# Mutating a minibinder against a PRC-barrel protein

The target was a PRC-barrel domain-containing protein from a Solirubrobacterales bacterium.

Target sequence: MPFVERIEAWRGQDVLDAGGEKIGRLEEVYYDPSTQQPVLLSVKSGILGRQLALVPAERATVSRNYVRVPYTGEQVGHSQGFRAEDELTGEQVAAVGAVFGLGWPVNGPLHSASLIERQLIEAEEARRRAEELELEAGRRHEQAHDARRRAAAASEEAQAAERERDQAQAEAEEARRRAEAANEQPSQD

Starting binder: MTLAEQMLAEAKREIAGLKTKKEMLKVLNRFVAKLQTDPKYAGFTLKEASNVVMAFEDAIEEKLRQ

In silico complex, binder last:
């Protein structure tokens, strides 16, 4: 998450009811993916803490060491029985709205802040991996370029050596012809 | 003044004559209830409402040091 100012930064902090009494600890925040606004908070209470209450995020406030919601512990108690999930369905959201007497336009699934954060981390890792692969491809491109230059130089050198051999062969044949001509005309001269 | 500034000023006036933290916290709870239920404040964002609460808590702490 690029921002520390979101409610999920208060995970683990006390959640206080309308009267200032602790009702549990903040477990998670659920966002509407279309508006990117927080819609529901999950609050963990009880000794084992395996079930969560869902409460509307609207009108919640945060302070340095707690979250405060405008509901009583009794109201929150009517919204228990949920599990930690990455998404809440529209049916689950509507059920919570009914408990709190809310008619709201949110009909689609909500996404947990944890899911959003994991997705952002995964996207950044994928970007970093792609960058690494692009750099490696660039290094291999330079290696191939250098190898082609060396091969071209070697080919030219071989061609030069072949020309030198052809020249020497021609010179040897010419000398052989002169020697044969000299044997047919004895020196006396 | 902004609505947030007006609310904070009103809250500070209400605690000015109080002597105990318990009394001041009762005022705080009432003002938070206003933020939560009064249509006048329905336009507050999370950040705006939270800033008012924190500022009021700071005012209570300052008052108690006197």
């Amino acid at each position: 998450m690029p921002f520390v100012e979101r409610i999920e930064a208060w995970r683990g902090q006390d959640v206080l009811d309308a009267g200032g009494e602790k009702i549990g600890r903040l477990e998670e925040v659920y966002y509407d993916p279309s508006t990117q606004q927080p819609v529901l908070l999950s609050v963990k209470s009880g000794i084992l803490g395996r079930q969560l209450a869902l409460v509307p995020a609207e009108r919640a406030t945060v302070s340095r060491n707690y979250v405060r919601v405008p509901y009583t512990g009794e109201q929150v108690g009517h919204s228990q029985g949920f599990r930690a999930e990455d998404e809440l369905t529209g049916e689950q959201v509507a059920a919570v709205g009914a408990v709190f007497g809310l008619g709201w336009p949110v009909n689609g699934p909500l996404h947990s802040a944890s899911l959003i954060e994991r997705q952002l981390i995964e996207a950044e890792e994928a970007r970093r991996r792609a960058e690494e692969l692009e750099l490696e491809a660039g290094r291999r491109h330079e290696q191939a370029h250098d190898a082609r230059r060396r091969a071209a130089a070697a080919s030219e050198e071989a061609q030069a050596a072949e020309r030198e051999r052809d020249q020497a062969q021609a010179e040897a044949e010419e000398a052989r012809r002169r020697a044969e001509a000299a044997n047919e005309q004895p020196s006396q001269d | 003044m902004t609505l947030a500034e007006q609310m904070l000023a009103e809250a500070k006036r209400e605690i000015a004559g109080l002597k105990t933290k318990k009394e001041m916290l009762k005022v705080l709870n009432r003002f938070v209830a206003k933020l939560q239920t009064d249509p006048k404040y329905a336009g507050f964002t999370l950040k705006e409402a939270s800033n008012v609460v924190m500022a009021f808590e700071d005012a209570i702490e300052e008052k108690l040091r006197q």

The 66-residue binder met the target with its second and third helices. From helix 2, Asn29, Val32, Leu35 and Gln36 lay against the target's Gly19, Arg59, Arg68 and Pro70. Helix 3 ran along the target's Thr61 to Tyr66 and also reached its Glu5 and Ile7.

Every structure and outcome here was computed, not measured. Each step mutated the best binder so far, the running best.

## Step 1: Proline in place of Lys47, aspartate in place of Glu57

In helix 3, Lys47 formed a salt bridge with the target's Glu5, while Glu57 hydrogen-bonded to its Ser63 and Tyr66. Bearing both substitutions, the binder was predicted to bind more strongly, and it became the running best. Asp57 kept those bonds, and Pro47 made no lasting contact. The contacts do not explain the gain, though proline often suits the start of a helix.

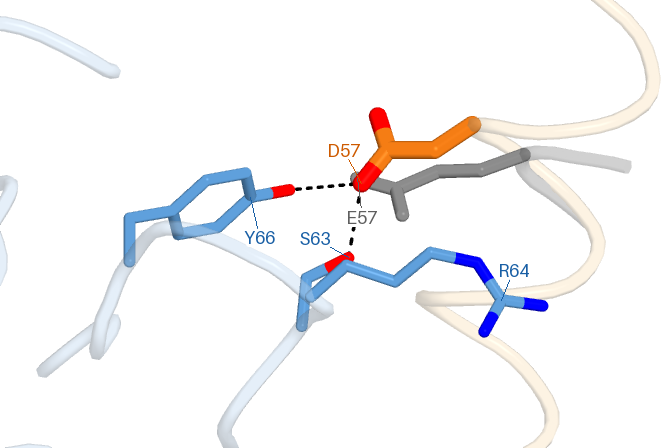
Aspartate (orange) in place of Glu57 (gray), with the target's Ser63, Arg64 and Tyr66 (blue). In every panel, a dashed line is a polar contact in that particular model; some don't hold up in repeat predictions, and the text doesn't count them.

## Step 2: Asparagine in place of Gln36

Gln36 hydrogen-bonded to the target's backbone at Arg59 and Arg68 and rested on its Pro70. Engineered into the running best, the mutation greatly loosened predicted binding. Only the Pro70 contact survived, probably because asparagine, one carbon shorter, could not reach the backbone.

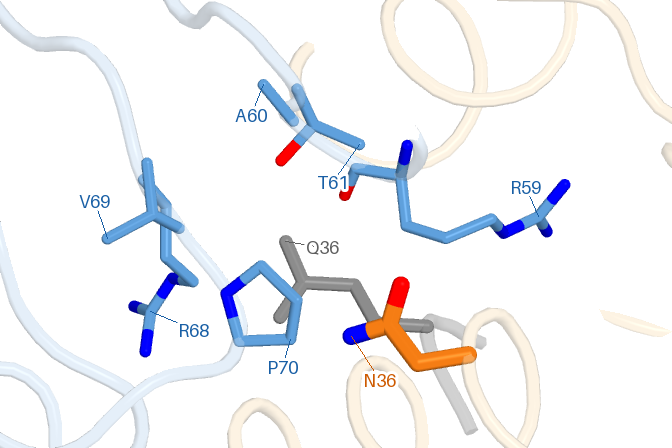
Asparagine in place of Gln36, near the target's Arg59, Arg68 and Pro70.

## Step 3: Asparagine in place of Gln36, glutamate in place of Asp57

The same change to the backbone-bonding Gln36 came with a reversal at Asp57, partner to the target's Ser63 and Tyr66. The pair impaired modelled binding. Asn36 again lost its hydrogen bonds, the likelier cause, since Glu57 kept aspartate's contacts.

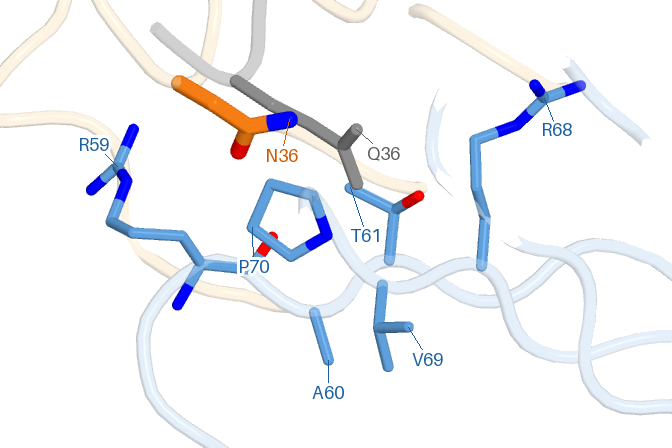
Asparagine in place of Gln36, with the target's Arg59, Thr61, Arg68 and Pro70.

## Step 4: Phenylalanine in place of Tyr41

Tyr41, in the loop between helices 2 and 3, only grazed the target's Arg59. Bearing phenylalanine, the binder was expected to bind about as strongly, and the running best stood. The new ring also just brushed Arg59, suggesting that the hydroxyl contributed little.

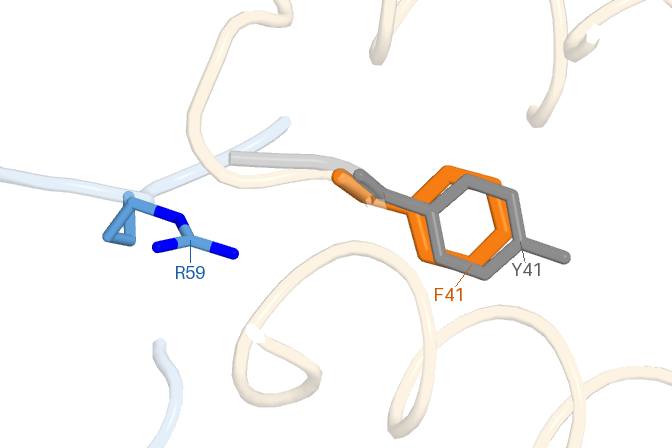
Phenylalanine in place of Tyr41, beside the target's Arg59.

## Step 5: Phenylalanine in place of both Leu28 and Leu46

Leu28, in helix 2, skimmed the target's Tyr66 and Arg68; Leu46, opening helix 3, lay against its Val4 and Ile7. Together, the mutations sharply loosened predicted binding. No reliable pose emerged, so neither ring could be singled out.

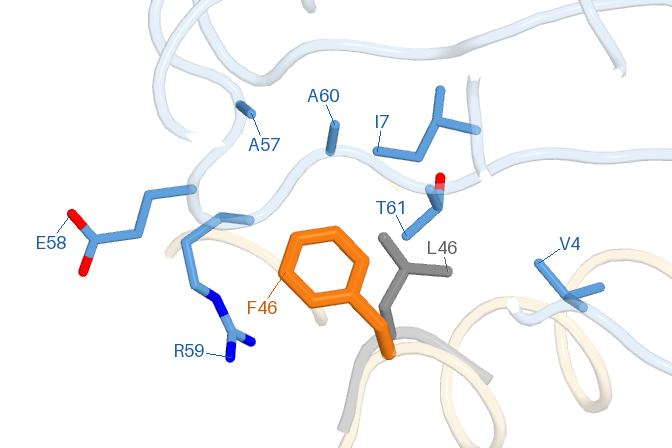
Phenylalanine in place of Leu46, laid onto the earlier pose near the target's Val4, Ile7 and Thr61.

## Step 6: Proline in place of Leu35, glycine in place of Ala42

Leu35 in helix 2 and Ala42 in the loop both hydrogen-bonded through their backbones to the target's Arg59. The pair severely impaired computed binding. Both bonds vanished, as did Gln36's backbone bond to that arginine. Proline can distort a helix and glycine can slacken a loop, so either may have displaced the backbone.

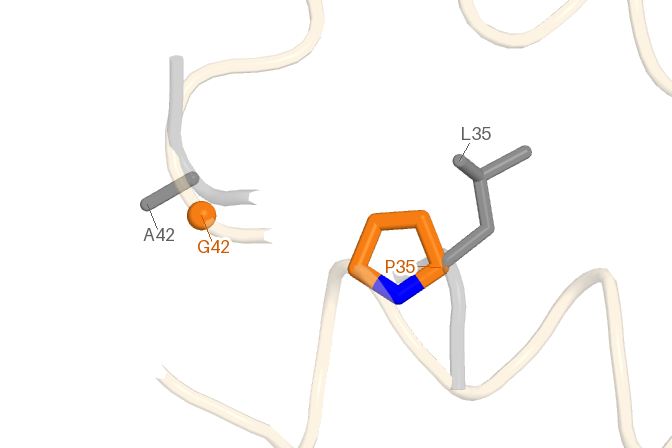
Proline in place of Leu35 and glycine in place of Ala42, with the old binder laid onto the new pose and no target residue close enough to draw.

## Step 7: Threonine in place of Glu48, glutamate in place of Asp57

Glu48, in helix 3, had no steady partner, while Asp57 held the target's Ser63 and Tyr66. Bearing these substitutions, the binder was predicted to bind less strongly. Thr48 found no partner either and Glu57 kept the old ones, leaving the decline unexplained.

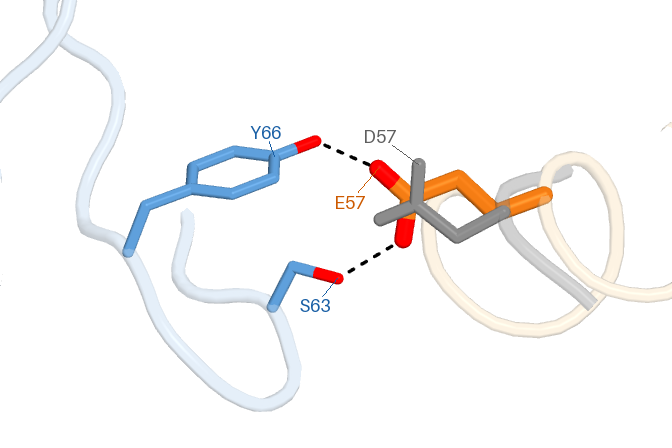
Glutamate in place of Asp57, with the target's Ser63 and Tyr66.

## Step 8: Methionine in place of Gln36, glutamine in place of Met54

Gln36 bonded to the target's backbone, and Met54, in helix 3, covered its Val62 and Ser63. Engineered into the running best, the mutations loosened modelled binding. Met36 nestled against the target's Thr61 and Arg68 to Pro70 but lacked glutamine's side-chain hydrogen bonds, while Gln54 touched only its Arg64. Either swap of polar and nonpolar character could have been costly.

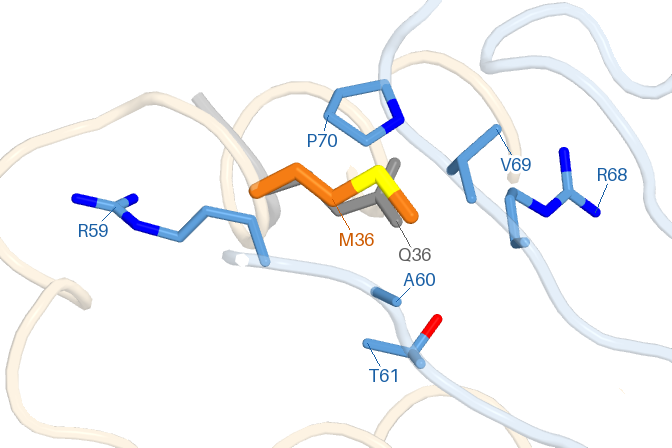
Methionine in place of Gln36, near the target's Thr61, Arg68, Val69 and Pro70.

## Step 9: Tyrosine in place of Leu46

Leu46 touched the target's Val4 and Ile7. This mutation greatly improved predicted binding and was carried forward. Tyr46 kept both contacts, extended to the target's Thr61 and Val62, and hydrogen-bonded to the backbone of its Glu5. The ring probably filled a largely nonpolar patch while the hydroxyl anchored it. Nearby, the binder's Pro47 and Glu48 now met the target's Met1, and Phe44's backbone bonded to the target's Arg59.

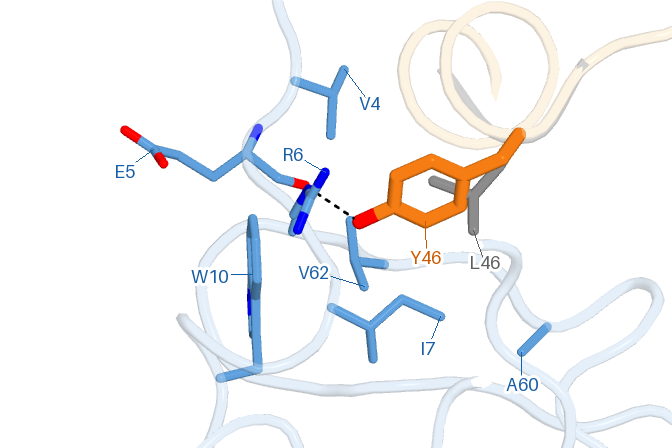
Tyrosine in place of Leu46, among the target's Val4, Glu5, Ile7 and Val62.

## Step 10: Glutamine in place of Glu48, glutamate in place of Ser50

Glu48 leaned on the target's Met1. Ser50 sat against the target's Val4 and Val62, hydrogen-bonding to the latter's backbone. Bearing both substitutions, the binder was expected to bind far less strongly and had no trustworthy pose. A larger, charged residue may not fit serine's snug site, although that change was never isolated.

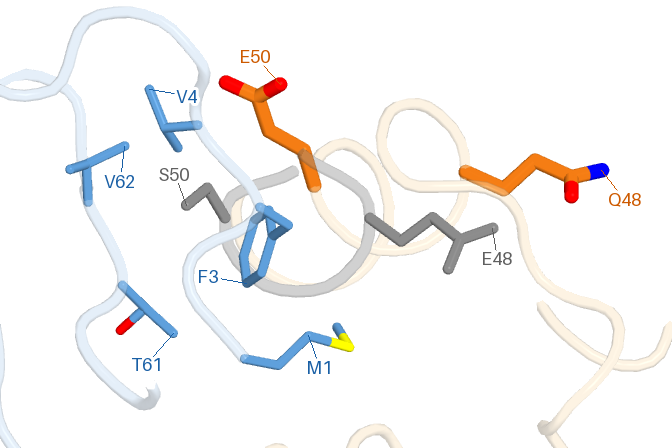
Glutamate in place of Ser50 and glutamine in place of Glu48, near the target's Met1, Val4 and Val62.

## Step 11: Threonine in place of Glu48

This time Glu48, resting on the target's Met1, was changed alone. The mutation greatly loosened predicted binding. Thr48 lost that contact, and the binder's Asn29 and Gln36 lost hydrogen bonds to the target's backbone. Short, branched threonine is a poor helix former and may have shifted the binder's seating.

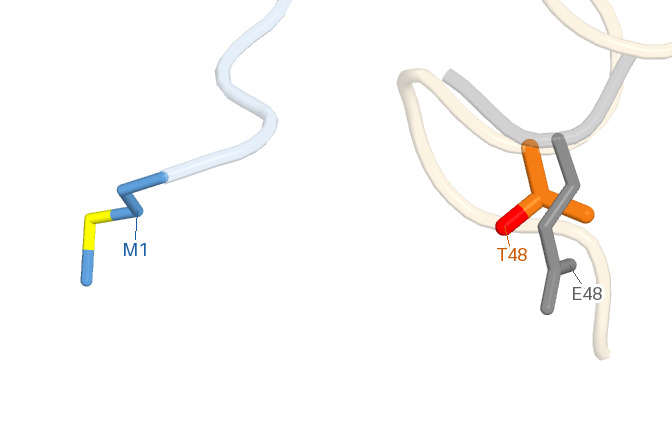
Threonine in place of Glu48, with the target's Met1.

## Step 12: Valine in place of Ala49

Ala49, in helix 3, made only glancing contact with the target's Thr61. Valine severely impaired modelled binding, leaving no dependable pose. Its branched side chain may have crowded the interface or the binder's own helices.

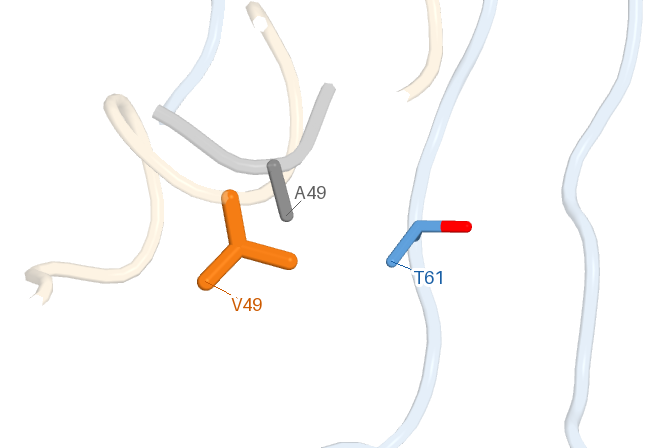
Valine in place of Ala49, beside the target's Thr61.

## Step 13: Leucine in place of Phe44, serine in place of Tyr46

The backbone of Phe44, in the loop, bonded to the target's Arg59, and Tyr46 filled the patch around its Ile7. Bearing these substitutions, the binder was predicted to bind much less strongly. Ser46 bonded to the backbone of the target's Ala60 but left the patch empty, and binder positions 35, 41, 42 and 44 all lost their backbone bonds to Arg59. Both losses plausibly mattered.

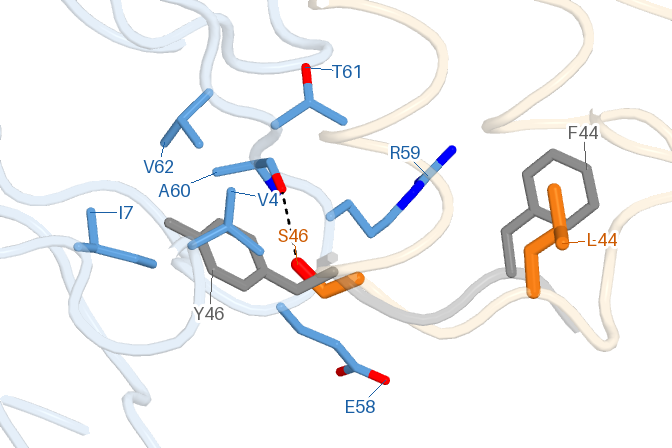
Serine in place of Tyr46 and leucine in place of Phe44, near the target's Ile7, Arg59 and Ala60.

## Step 14: Tyrosine in place of Asn29, tryptophan in place of Tyr46

Asn29 hydrogen-bonded to the target's Arg68 and Gly19 backbone, and Tyr46 to its Glu5 backbone. Engineered into the running best, the mutations sharply loosened computed binding. No credible pose remained; either bulkier side chain might have disrupted those bonds.

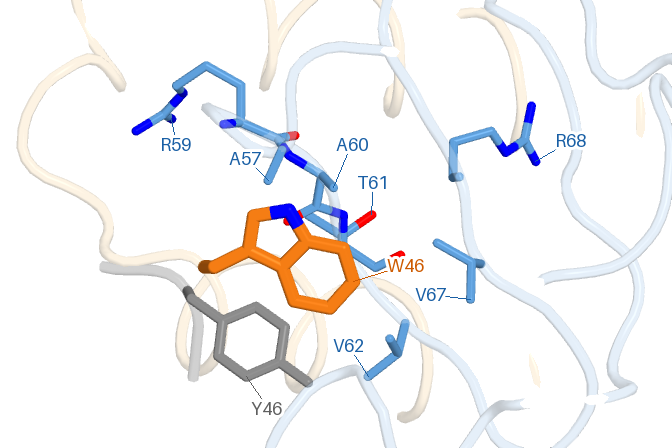
Tryptophan in place of Tyr46, laid onto the earlier pose near the target's Arg59, Thr61 and Val62.

## Step 15: Arginine in place of Leu28, isoleucine in place of Val32

Leu28 scarcely reached the target's Tyr66 and Arg68, while Val32 lay against that arginine. The pair improved predicted binding, and both joined the running best. Arg28 rested on Tyr66 and hydrogen-bonded to it, and Ile32 stayed on Arg68. Arginine's reach and slightly fuller packing from isoleucine could each have helped.

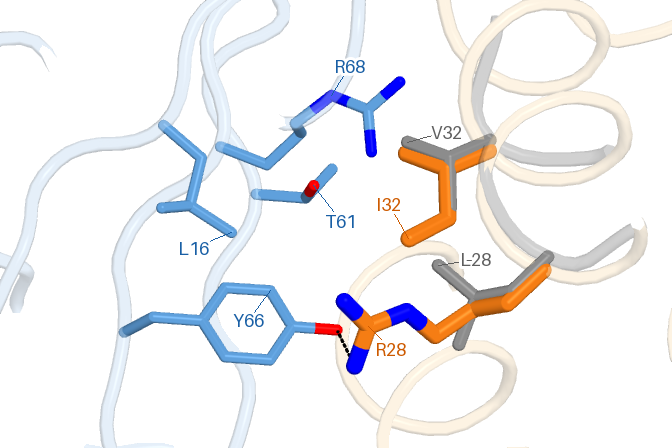
Arginine in place of Leu28 and isoleucine in place of Val32, with the target's Tyr66 and Arg68.

## Step 16: Leucine in place of Ala42, methionine in place of Glu48

Ala42's backbone bonded to the target's Arg59, and Glu48 touched its Met1. Bearing both substitutions, the binder had essentially unchanged predicted strength, so neither was kept. Leu42 retained the bond and added packing against Arg59, while Met48 still met Met1. Position 48 apparently did not need a charge.

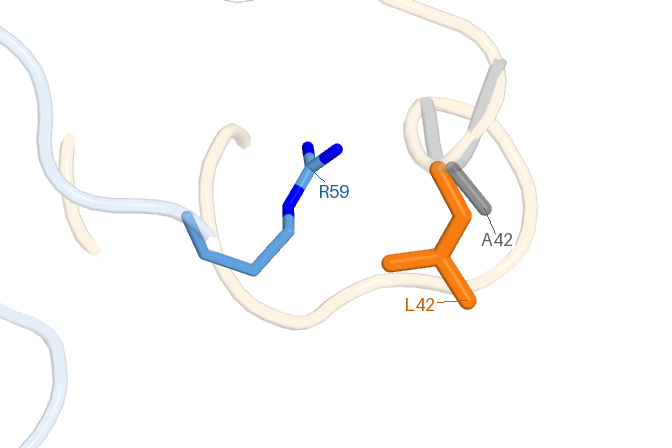
Leucine in place of Ala42, beside the target's Arg59.

## Step 17: Valine in place of Ile32, alanine in place of Asp57

Ile32 lay on the target's Arg68, and Asp57 bonded to its Ser63 and Tyr66. The mutations greatly loosened modelled binding. The binder adopted a different pose, with Val32 against the target's Val106. Since valine had served in earlier designs, losing aspartate's hydrogen bonds was the likelier cause.

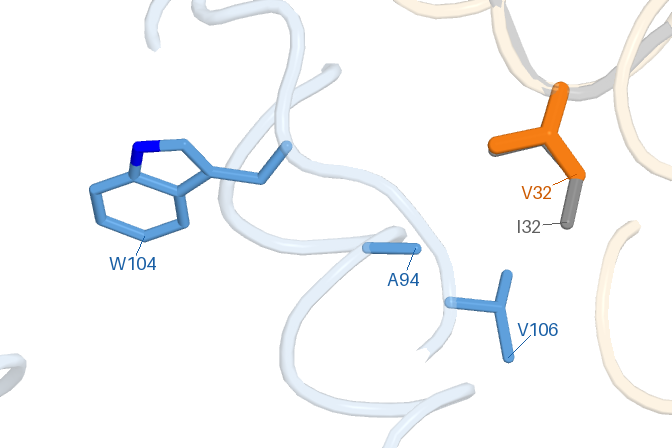
Valine in place of Ile32, with the old binder laid onto the new pose near the target's Ala94, Trp104 and Val106.

## Step 18: Tyrosine in place of Phe44, lysine in place of Glu48

Phe44's backbone held the target's Arg59, and Glu48 contacted its Met1. The pair severely impaired predicted binding. Tyr44 lost the bond and Lys48 had no steady partner, so the loop and the start of helix 3 may have shifted.

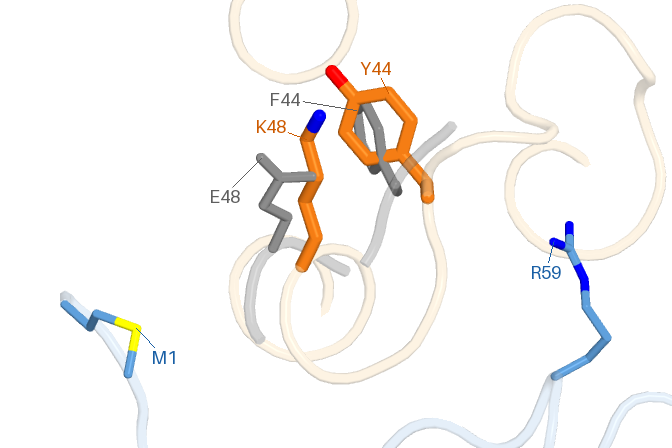
Tyrosine in place of Phe44 and lysine in place of Glu48, with the target's Met1 and Arg59.

## The resulting design

The overall best came from step 15 and carried Arg28, Ile32, Tyr46, Pro47 and Asp57. It was predicted to bind far more strongly than the start, with a confidently modelled interface.

Final binder: MTLAEQMLAEAKREIAGLKTKKEMLKVRNRFIAKLQTDPKYAGFTYPEASNVVMAFDDAIEEKLRQ

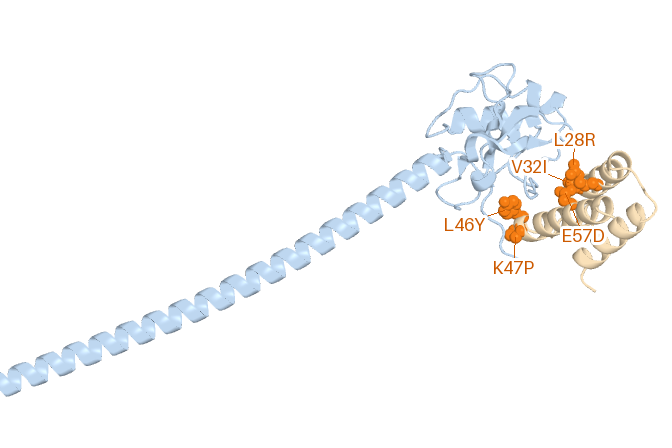
The whole final complex, with the target pale blue, the binder pale orange and the side chains that differ from the start as orange spheres.

## What this target wants

The predictions favored tyrosine at binder position 46, packing on the target's Val4, Ile7 and Val62 and bonding to its Glu5 backbone. Further along helix 3, they favored small residues at 49 and 50, methionine at 54 over the target's Val62, and an acidic hydrogen-bonding residue at 57 for its Ser63 and Tyr66. Position 48 appeared to accept glutamate or methionine.

In helix 2, they favored Asn29 and Gln36 for reaching the target's backbone, and Arg28 together with Ile32 against its Tyr66 and Arg68. The target's Arg59 was held by backbone bonds from binder positions 35, 41, 42 and 44.

The predictions argued against asparagine at 36, threonine at 48 and valine at 49. Combined mutations that removed the bonds to the target's Arg59, or those from binder position 57, also fared poorly.